# Fitting a nanobody to a PqqD family chaperone

A protein surface that mixes oily and charged groups poses a chemical problem. A binder gains by covering the hydrocarbon, but every polar group it covers loses water and needs a new partner. The site here, on the HPr-rel-A system PqqD family peptide chaperone from Methylobacter, was such a surface: mostly helical, with leucines and alanines set among polar and charged residues.

Target sequence: MSPPGAGDSGDQAGAMRREPVIRVPDNGVLLYRCWEDEYVFYHPATGDTHLFDQASADLILAVSAQPLSRAALLKRLSASLKSLTDQKIEQFLDELLMKCGQSGLLEVGEG

Starting nanobody (VHH, 122 residues): EVQLQASGGGFVQPGGSLRLSCAASGSTKSTAVVGWFRQAPGKEREFVSAIVGFKIEDSYYADSVKGRFTISRDNSKNTVYLQMNSLRAEDTATYYCAPGYFTGGRFRPEYWGQGTQVTVSS

Modelled complex:
């Protein structure tokens, strides 16, 4: 009755599982101040500050409210920045996520 | 220093509508994260709604108000609005708006300004 040979069903691929999400690290608290359309994010644990433009800040704050997948972030960007090609929107997001990952403001987690 | 002030409260019959305003004072731009809270007599202040972002906006609602309340922002007036439709007696409360941030998925107000009274009564 039960199928034999199903030993690898839980493979590392995880392709059918939850999509990865972008989130604020568990110990991260994103405090911010707006100054002339620029945003300063402050990381209390490190004391570091980081500058972002409006669109970047909006996405970071959306992630702070809830973890979001890359696809969900692309959808928000596409809806807001309709004049840009999909390729440019993806490039914008990838550069933002790399900067946020290097600075410790955001991380990739499980959905 | 920015201080947000709520206004637009009043008396309304059940089923009616009101629109509350939340405006910043001073010369700085409003914050990207603004939340609405309410406090009924004898109860703790509870979350109602929040708006996040200027260009790329997200809106959040407590389950008790979903479908009836709509939060929005007019950047030209530096003002956040809470449109309250289909009001019920249990919506009677003092309503507050506050700037803040999210930690662990919960909205954390930085400070409180004056509230505005909403009374829903026949």
């Amino acid at each position: 009755m039960s199928p034999p040979g199903a030993g690898d069903s839980g493979d590392q691929a995880g392709a059918m599982r939850r999509e990865p999400v972008i989130r604020v690290p568990d110990n991260g608290v994103l405090l911010y101040r707006c100054w002339e359309d620029e945003y300063v994010f402050y990381h209390p644990a490190t004391g570091d500050t980081h500058l972002f433009d409006q669109a970047s800040a909006d996405l970071i704050l959306a992630v702070s409210a809830q973890p979001l997948s890359r696809a969900a972030l692309l959808k928000r960007l596409s809806a807001s920045l309709k004049s840009l090609t999909d390729q440019k929107i993806e490039q914008f997001l990838d550069e933002l996520l790399m900067k946020c990952g290097q600075s410790g403001l955001l991380e990739v987690g499980e959905g | 220093e920015v201080q947000l002030q709520a206004s637009g409260g009043g008396f309304v019959q059940p089923g009616g509508s009101l629109r509350l305003s939340c405006a910043a004072s001073g010369s700085t731009k409003s914050t990207a994260v603004v939340g609405w809270f309410r406090q009924a007599p004898g109860k703790e202040r509870e979350f109602v709604s929040a708006i996040v972002g200027f260009k790329i906006e997200d809106s959040y609602y407590a389950d008790s108000v979903k479908g009836r309340f709509t939060i929005s922002r007019d950047n030209s007036k530096n003002t956040v609005y809470l449109q309250m439709n289909s009001l019920r007696a249990e919506d009677t409360a003092t309503y507050y708006c506050a700037p803040g941030y999210f930690t662990g998925g919960r909205f954390r107000p930085e400070y409180w300004g004056q509230g505005t009274q909403v009374t829903v009564s026949s």

Residues are numbered sequentially along each chain, not by an antibody scheme. All structures and changes in binding were computed, and none was checked by experiment. Each trial made substitutions in the binding loops (CDRs) of the best design so far, called the baseline, and was compared with it.

## Trial 1: F102→Y

F102→Y in CDR3 left predicted binding about the same. Both rings rested against target S64 and A65. Tyrosine differs only by a hydroxyl group, which apparently found nothing useful to do here, and the baseline kept F102.

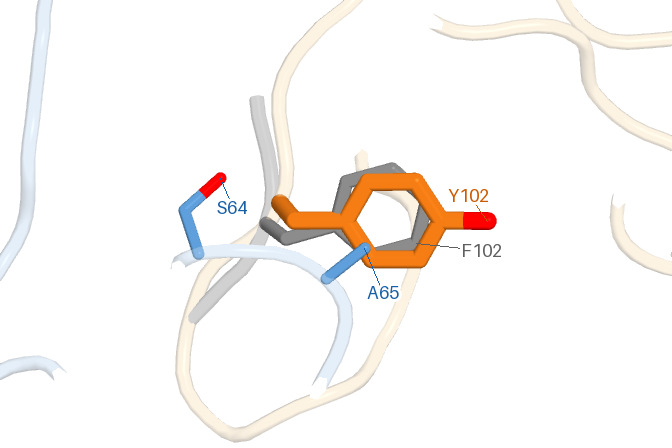
F102→Y beside target S64 and A65, with the old side chain in gray, the new one in orange and target residues in blue. Throughout, dashed lines are the polar contacts of just the one model drawn; the text follows the consensus of the predictions, so the two can differ.

## Trial 2: G53→D

G53→D in CDR2 made a far poorer predicted binder. The glycine had just grazed target D58, and with aspartate the nanobody could not be placed reliably. A negative charge beside another is a plausible cause, as is a lack of room for any side chain. G53 stayed.

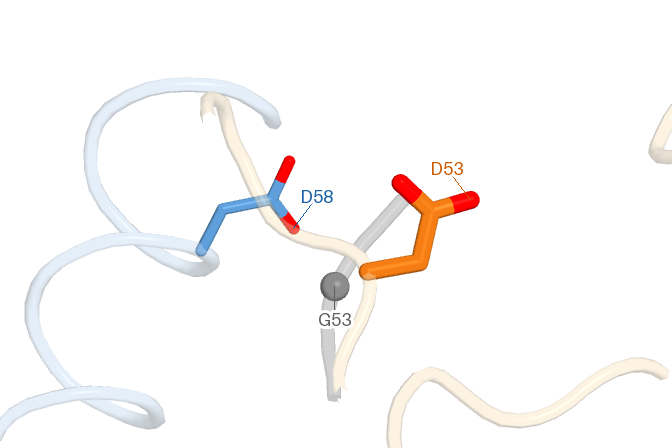
G53→D near target D58, with the variant laid onto the earlier design's pose.

## Trial 3: F54→K

With F54→K in CDR2, the nanobody was predicted to bind more tightly. The phenylalanine had leaned on target Y39 and Q54 while its backbone hydrogen-bonded to target D58. Lysine gave up Y39 but kept the other interactions. The pose shifted, and binder K55 lost its contact with target Q54.

These contacts do not explain the gain, though a flexible, positive side chain may suit a site bearing aspartates. F54→K entered the baseline.

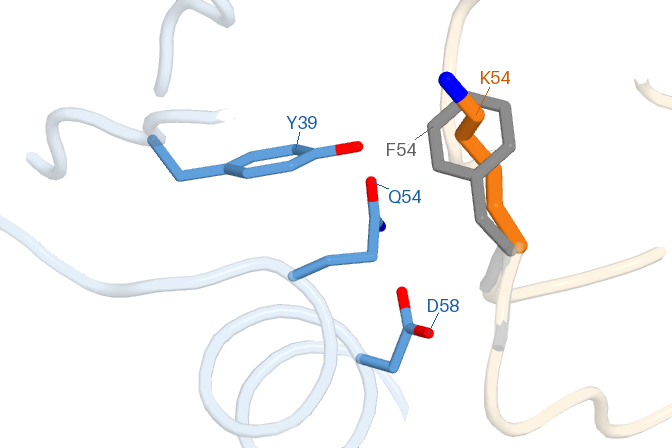
F54→K with target Y39, Q54 and D58.

## Trial 4: K29→Y

K29→Y in CDR1 was roughly level with the baseline by the score. Binder K29 had formed a salt bridge with target D37 in the starting design, but now sat near the like charge of target R33. Tyrosine removed that pairing and brushed target C34, while binder V33 gained packing and a backbone hydrogen bond with target Y32. None of this brought a net benefit, so K29 remained.

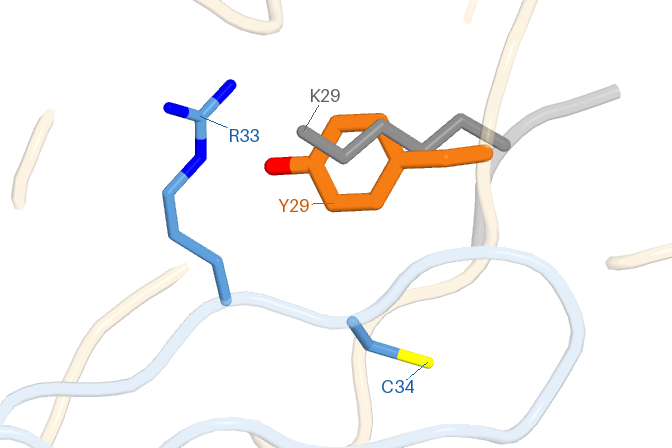
K29→Y with target R33 and C34.

## Trial 5: Y101→F

Y101→F in CDR3 made no appreciable difference to predicted binding. The tyrosine had only skimmed target L30, and phenylalanine held no lasting contact with the target. The hydroxyl therefore seemed to contribute little, and the baseline was unchanged.

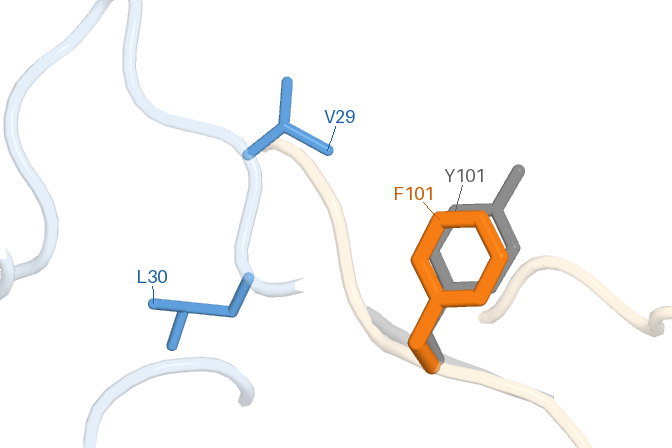
Y101→F with target V29 and L30.

## Trial 6: V52→G

V52→G in CDR2 was far inferior by the score. Valine had sat against L61 on a target helix, and the glycine variant had no dependable pose. Removing the side chain probably uncovered that hydrophobic spot, and glycine's flexibility may also have loosened the loop. V52 was retained.

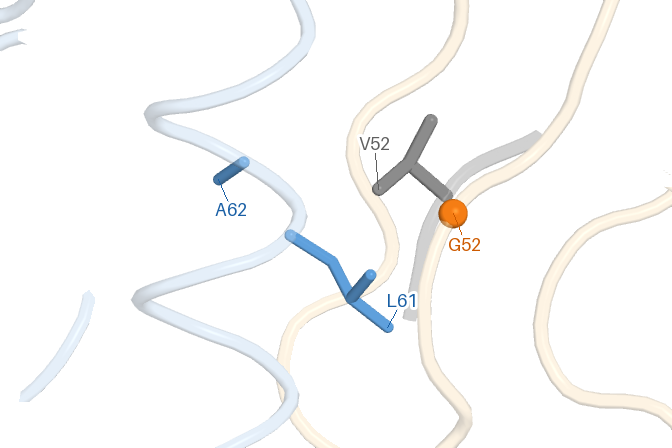
V52→G with target L61 and A62.

## Trial 7: V33→A + T103→F

Combining V33→A in CDR1 with T103→F in CDR3 gave a poorer predicted binder. Binder V33 had packed against target L61, whereas alanine made a backbone hydrogen bond to target Y32. Binder T103 had hardly reached target V29, whereas phenylalanine lay against both G28 and V29.

The pose moved, bringing binder K29 onto target W35, and binder T31 and A32 into contact with target Y32. The new contacts evidently did not repay the cost, though this trial alone could not assign it to either substitution. Neither was kept.

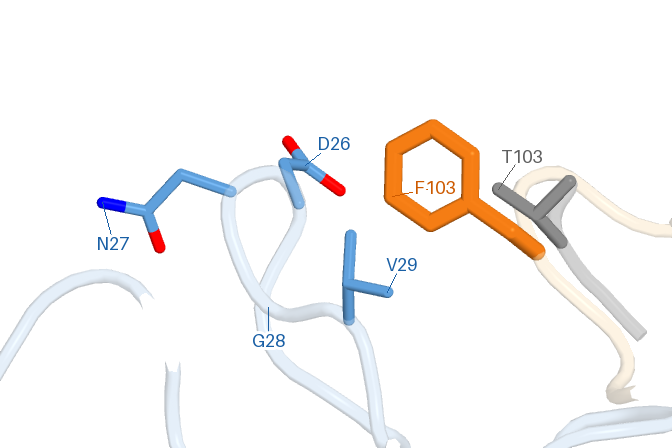
T103→F with target D26, N27, G28 and V29.

## Trial 8: G105→I

After G105→I in CDR3, the design was predicted to bind much more weakly. Glycine had lightly touched target P3 and A65, and isoleucine kept only the touch on A65. So small a change in contacts does not account for the loss. The loop may need a backbone shape that is easy for glycine and hard for a branched residue. G105 stayed.

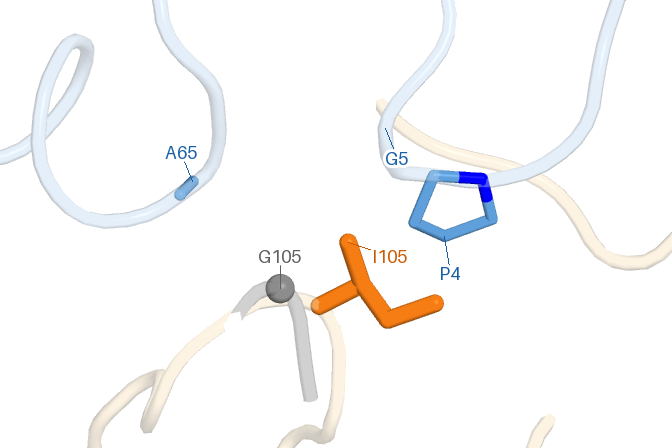
G105→I with target P4, G5 and A65.

## Trial 9: A32→M + V52→M

A32→M + V52→M, in CDR1 and CDR2, proved inferior by the score. At binder position 32, contact spread from target Y39 to include A57, D58 and L61. At position 52, it spread from target L61 to include A62 and A65.

Touching more of the helix did not mean fitting it better. The longer chains may have crowded the interface, and flexible methionines cost entropy to hold still. Their separate effects were unresolved, and both were dropped.

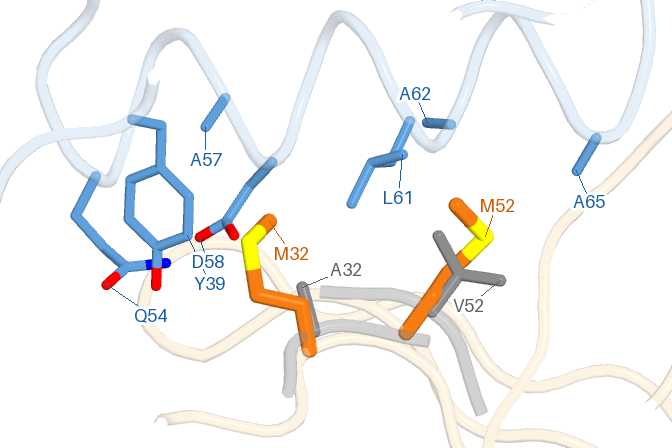
A32→M + V52→M with target Y39, Q54, A57, D58, L61, A62 and A65.

## Trial 10: K29→R

Predicted binding was essentially unchanged by K29→R in CDR1. Lysine had been close to the positive target R33, while arginine, also positive, settled on no target residue. Together with the tyrosine result, this suggested a tolerant position. The baseline kept K29.

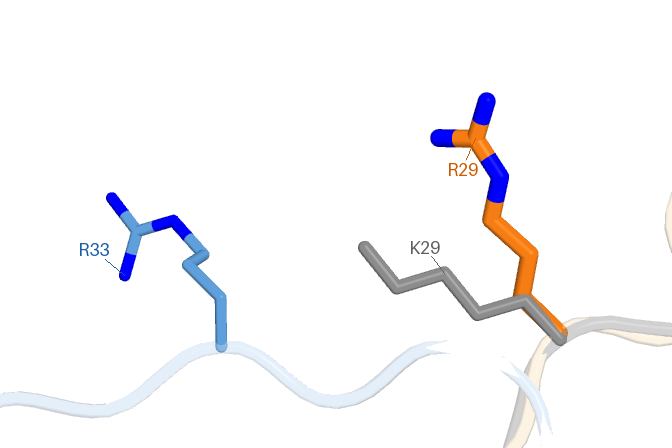
K29→R with target R33.

## Trial 11: A32→K + I56→L

A32→K in CDR1 together with I56→L in CDR2 produced a much poorer predicted binder. Where alanine had met target Y39, lysine also reached A57, D58 and L61. It formed a salt bridge with target D58, and hydrogen bonds involving backbone atoms with target Y32 and Q54. Leucine kept most of isoleucine's contacts but traded target L59 for L77, and packing against target Q54 passed from binder K54 to K55.

A salt bridge does not always repay the cost of burying a charge, which may have mattered here, but either substitution could have contributed. The baseline stood.

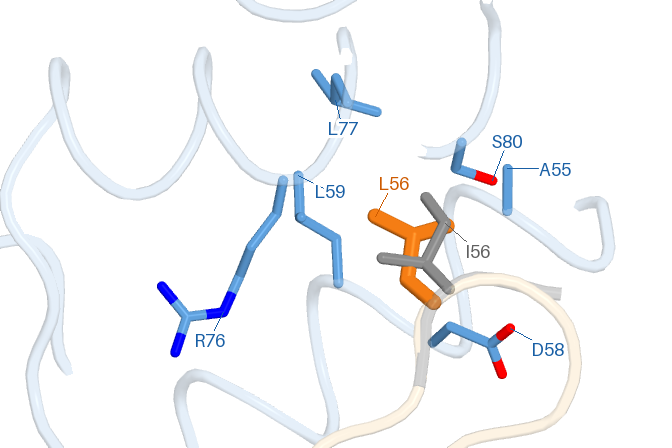
I56→L with target A55, D58, L59, R76, L77 and S80.

## Trial 12: R106→M

R106→M in CDR3 yielded neither a better nor a poorer predicted binder. Arginine had made only glancing contact with target P3, and methionine had no consistent partner. The positive charge seemed to matter little at this edge of the interface, and R106 was left in place.

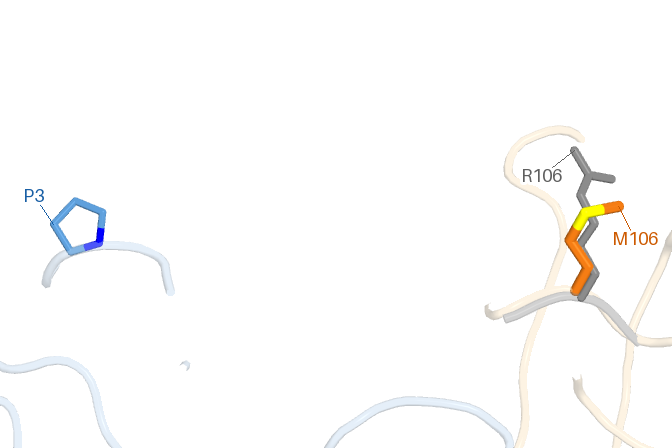
R106→M with target P3.

## Trial 13: V33→A

With V33→A alone, the nanobody was predicted to bind more weakly. This CDR1 position lost its packing against target L61, the pose shifted, and alanine only grazed target Y32. Valine's extra carbons may have helped seat the nanobody on the helix. The substitution was rejected, and it could have accounted for the loss in trial 7 without any harm from T103→F.

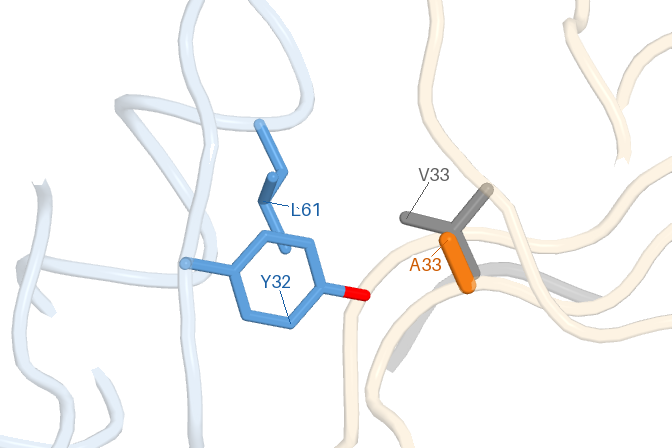
V33→A with target Y32 and L61.

## Trial 14: I56→L

On its own, I56→L in CDR2 was inferior by the score. Isoleucine had nestled among the target's helical residues A55, D58, L59, R76 and S80, with a backbone hydrogen bond to D58. Leucine preserved all of this and added target L77, so lost contacts were not the explanation.

Isoleucine branches closer to the backbone, and that shape probably fitted better. I56 stayed. The loss was smaller than in trial 11, suggesting that A32→K had done further harm there.

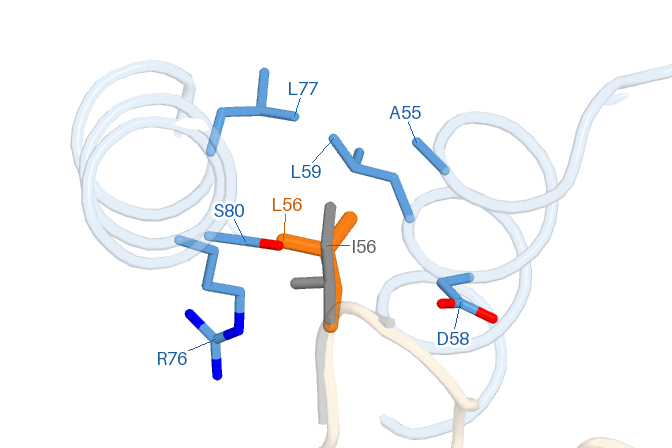
I56→L among target A55, D58, L59, R76, L77 and S80.

## Trial 15: K55→I + Y101→P

K55→I in CDR2 plus Y101→P in CDR3 made a better predicted binder. Isoleucine kept lysine's backbone hydrogen bond to target D58, added one to S80 and packed against Q54. Proline had no stable target contact, where tyrosine had faintly touched target L30.

Further along CDR3, binder G104 gained backbone-to-backbone hydrogen bonds with target S64 and A65, as did binder G105 with A65. Binder V33 no longer packed against target L61. Isoleucine may have settled CDR2, and proline's rigid ring may have shaped CDR3 for backbone pairing, but neither was tested alone. Both joined the baseline.

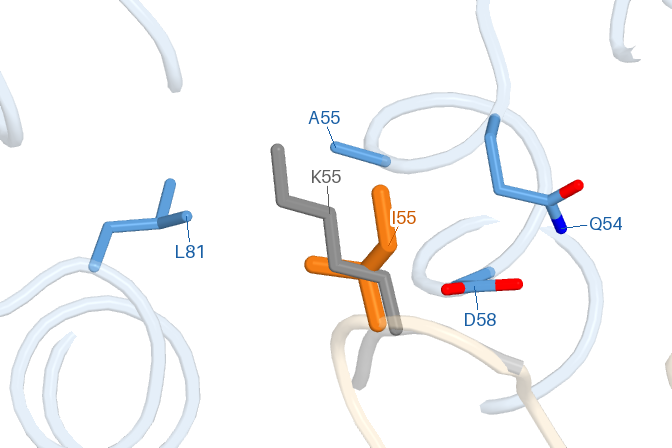
K55→I with target Q54, A55, D58 and L81.

## Trial 16: A32→Y

The A32→Y variant, altered in CDR1, was predicted to bind far more weakly. Alanine had been just within reach of target Y39, Q54, D58 and L61. Tyrosine pressed against Y39 and Q54, while binder K54 lost its own packing on Q54.

The ring probably intruded on space that CDR2 needed. Limited room would also fit the losses in the pairs containing methionine or lysine here. A32 was kept.

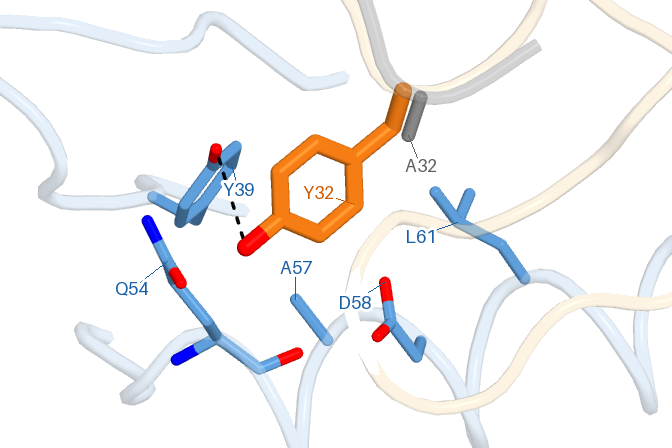
A32→Y with target Y39, Q54, A57, D58 and L61.

## Trial 17: V52→M + F102→H

V52→M + F102→H, in CDR2 and CDR3, was greatly inferior by the score. In the baseline, binder V52 had rested on target L61, and binder F102 had met target A65 through packing and a backbone-to-backbone hydrogen bond. The variant gave no trustworthy pose.

Methionine may have been too long, or histidine too polar to replace phenylalanine, but the pair could not separate these possibilities. Neither was adopted.

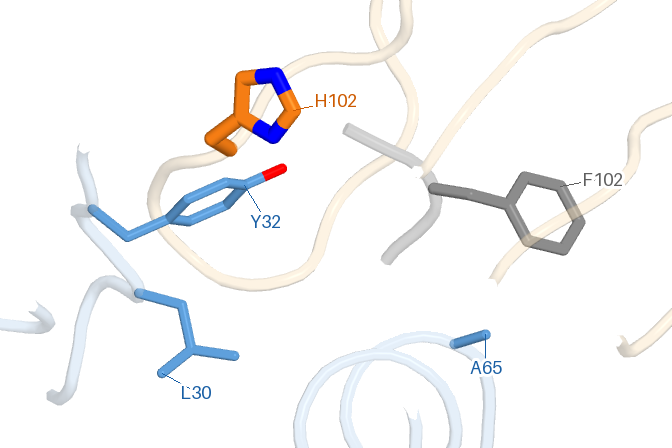
F102→H with target L30, Y32 and A65, the variant laid onto the earlier design's pose.

## The resulting design

The best design was the baseline from trial 15, carrying F54→K + K55→I + Y101→P. It was a far better predicted binder than the starting nanobody, and its interface was modelled with confidence.

Final sequence: EVQLQASGGGFVQPGGSLRLSCAASGSTKSTAVVGWFRQAPGKEREFVSAIVGKIIEDSYYADSVKGRFTISRDNSKNTVYLQMNSLRAEDTATYYCAPGPFTGGRFRPEYWGQGTQVTVSS

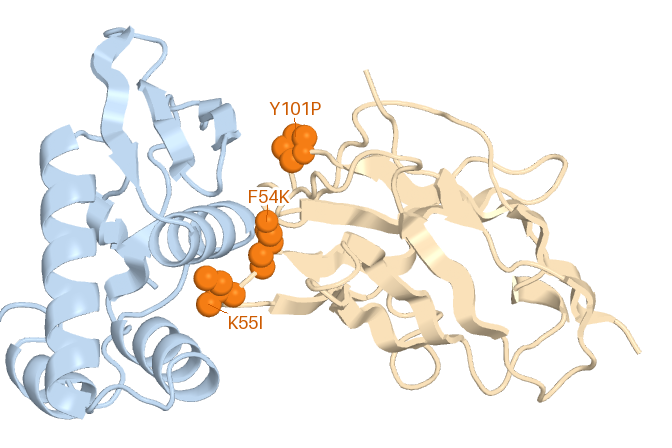
The whole final complex, with the target in pale blue, the binder in pale orange and side chains that differ from the start as orange spheres.

## What this target wants from a binder

The predictions favored an interface centered on CDR2, with the backbones of binder K54, I55 and I56 hydrogen-bonded to target D58. Around that polar anchor they favored compact, branched hydrocarbons: binder V52 against target L61, and binder I56 among target A55, L59, R76, L77 and S80. Lysine was preferred to phenylalanine at position 54, and in the final model it formed a salt bridge with target D37. Binder D58 paired with target R76, and framework Y60 met target A65 and Q66, though neither binder residue was varied.

CDR3 contributed mostly through its backbone, with F102, G104 and G105 bonding to the target's S64–A65 stretch and T103 hydrogen-bonding to S64. Phenylalanine and tyrosine served about equally at position 102, and P101 was favored in combination with I55. Binder positions 29 and 106 were indifferent to the substitutions tried.

The predictions argued against bulk at binder position 32, trimming V33 or V52, aspartate at 53, leucine at 56 and isoleucine at 105. Both pairs containing methionine at 52 also lost ground. Overall, they favored well-fitted side chains and satisfied backbone groups over larger residues that simply touched more of the target.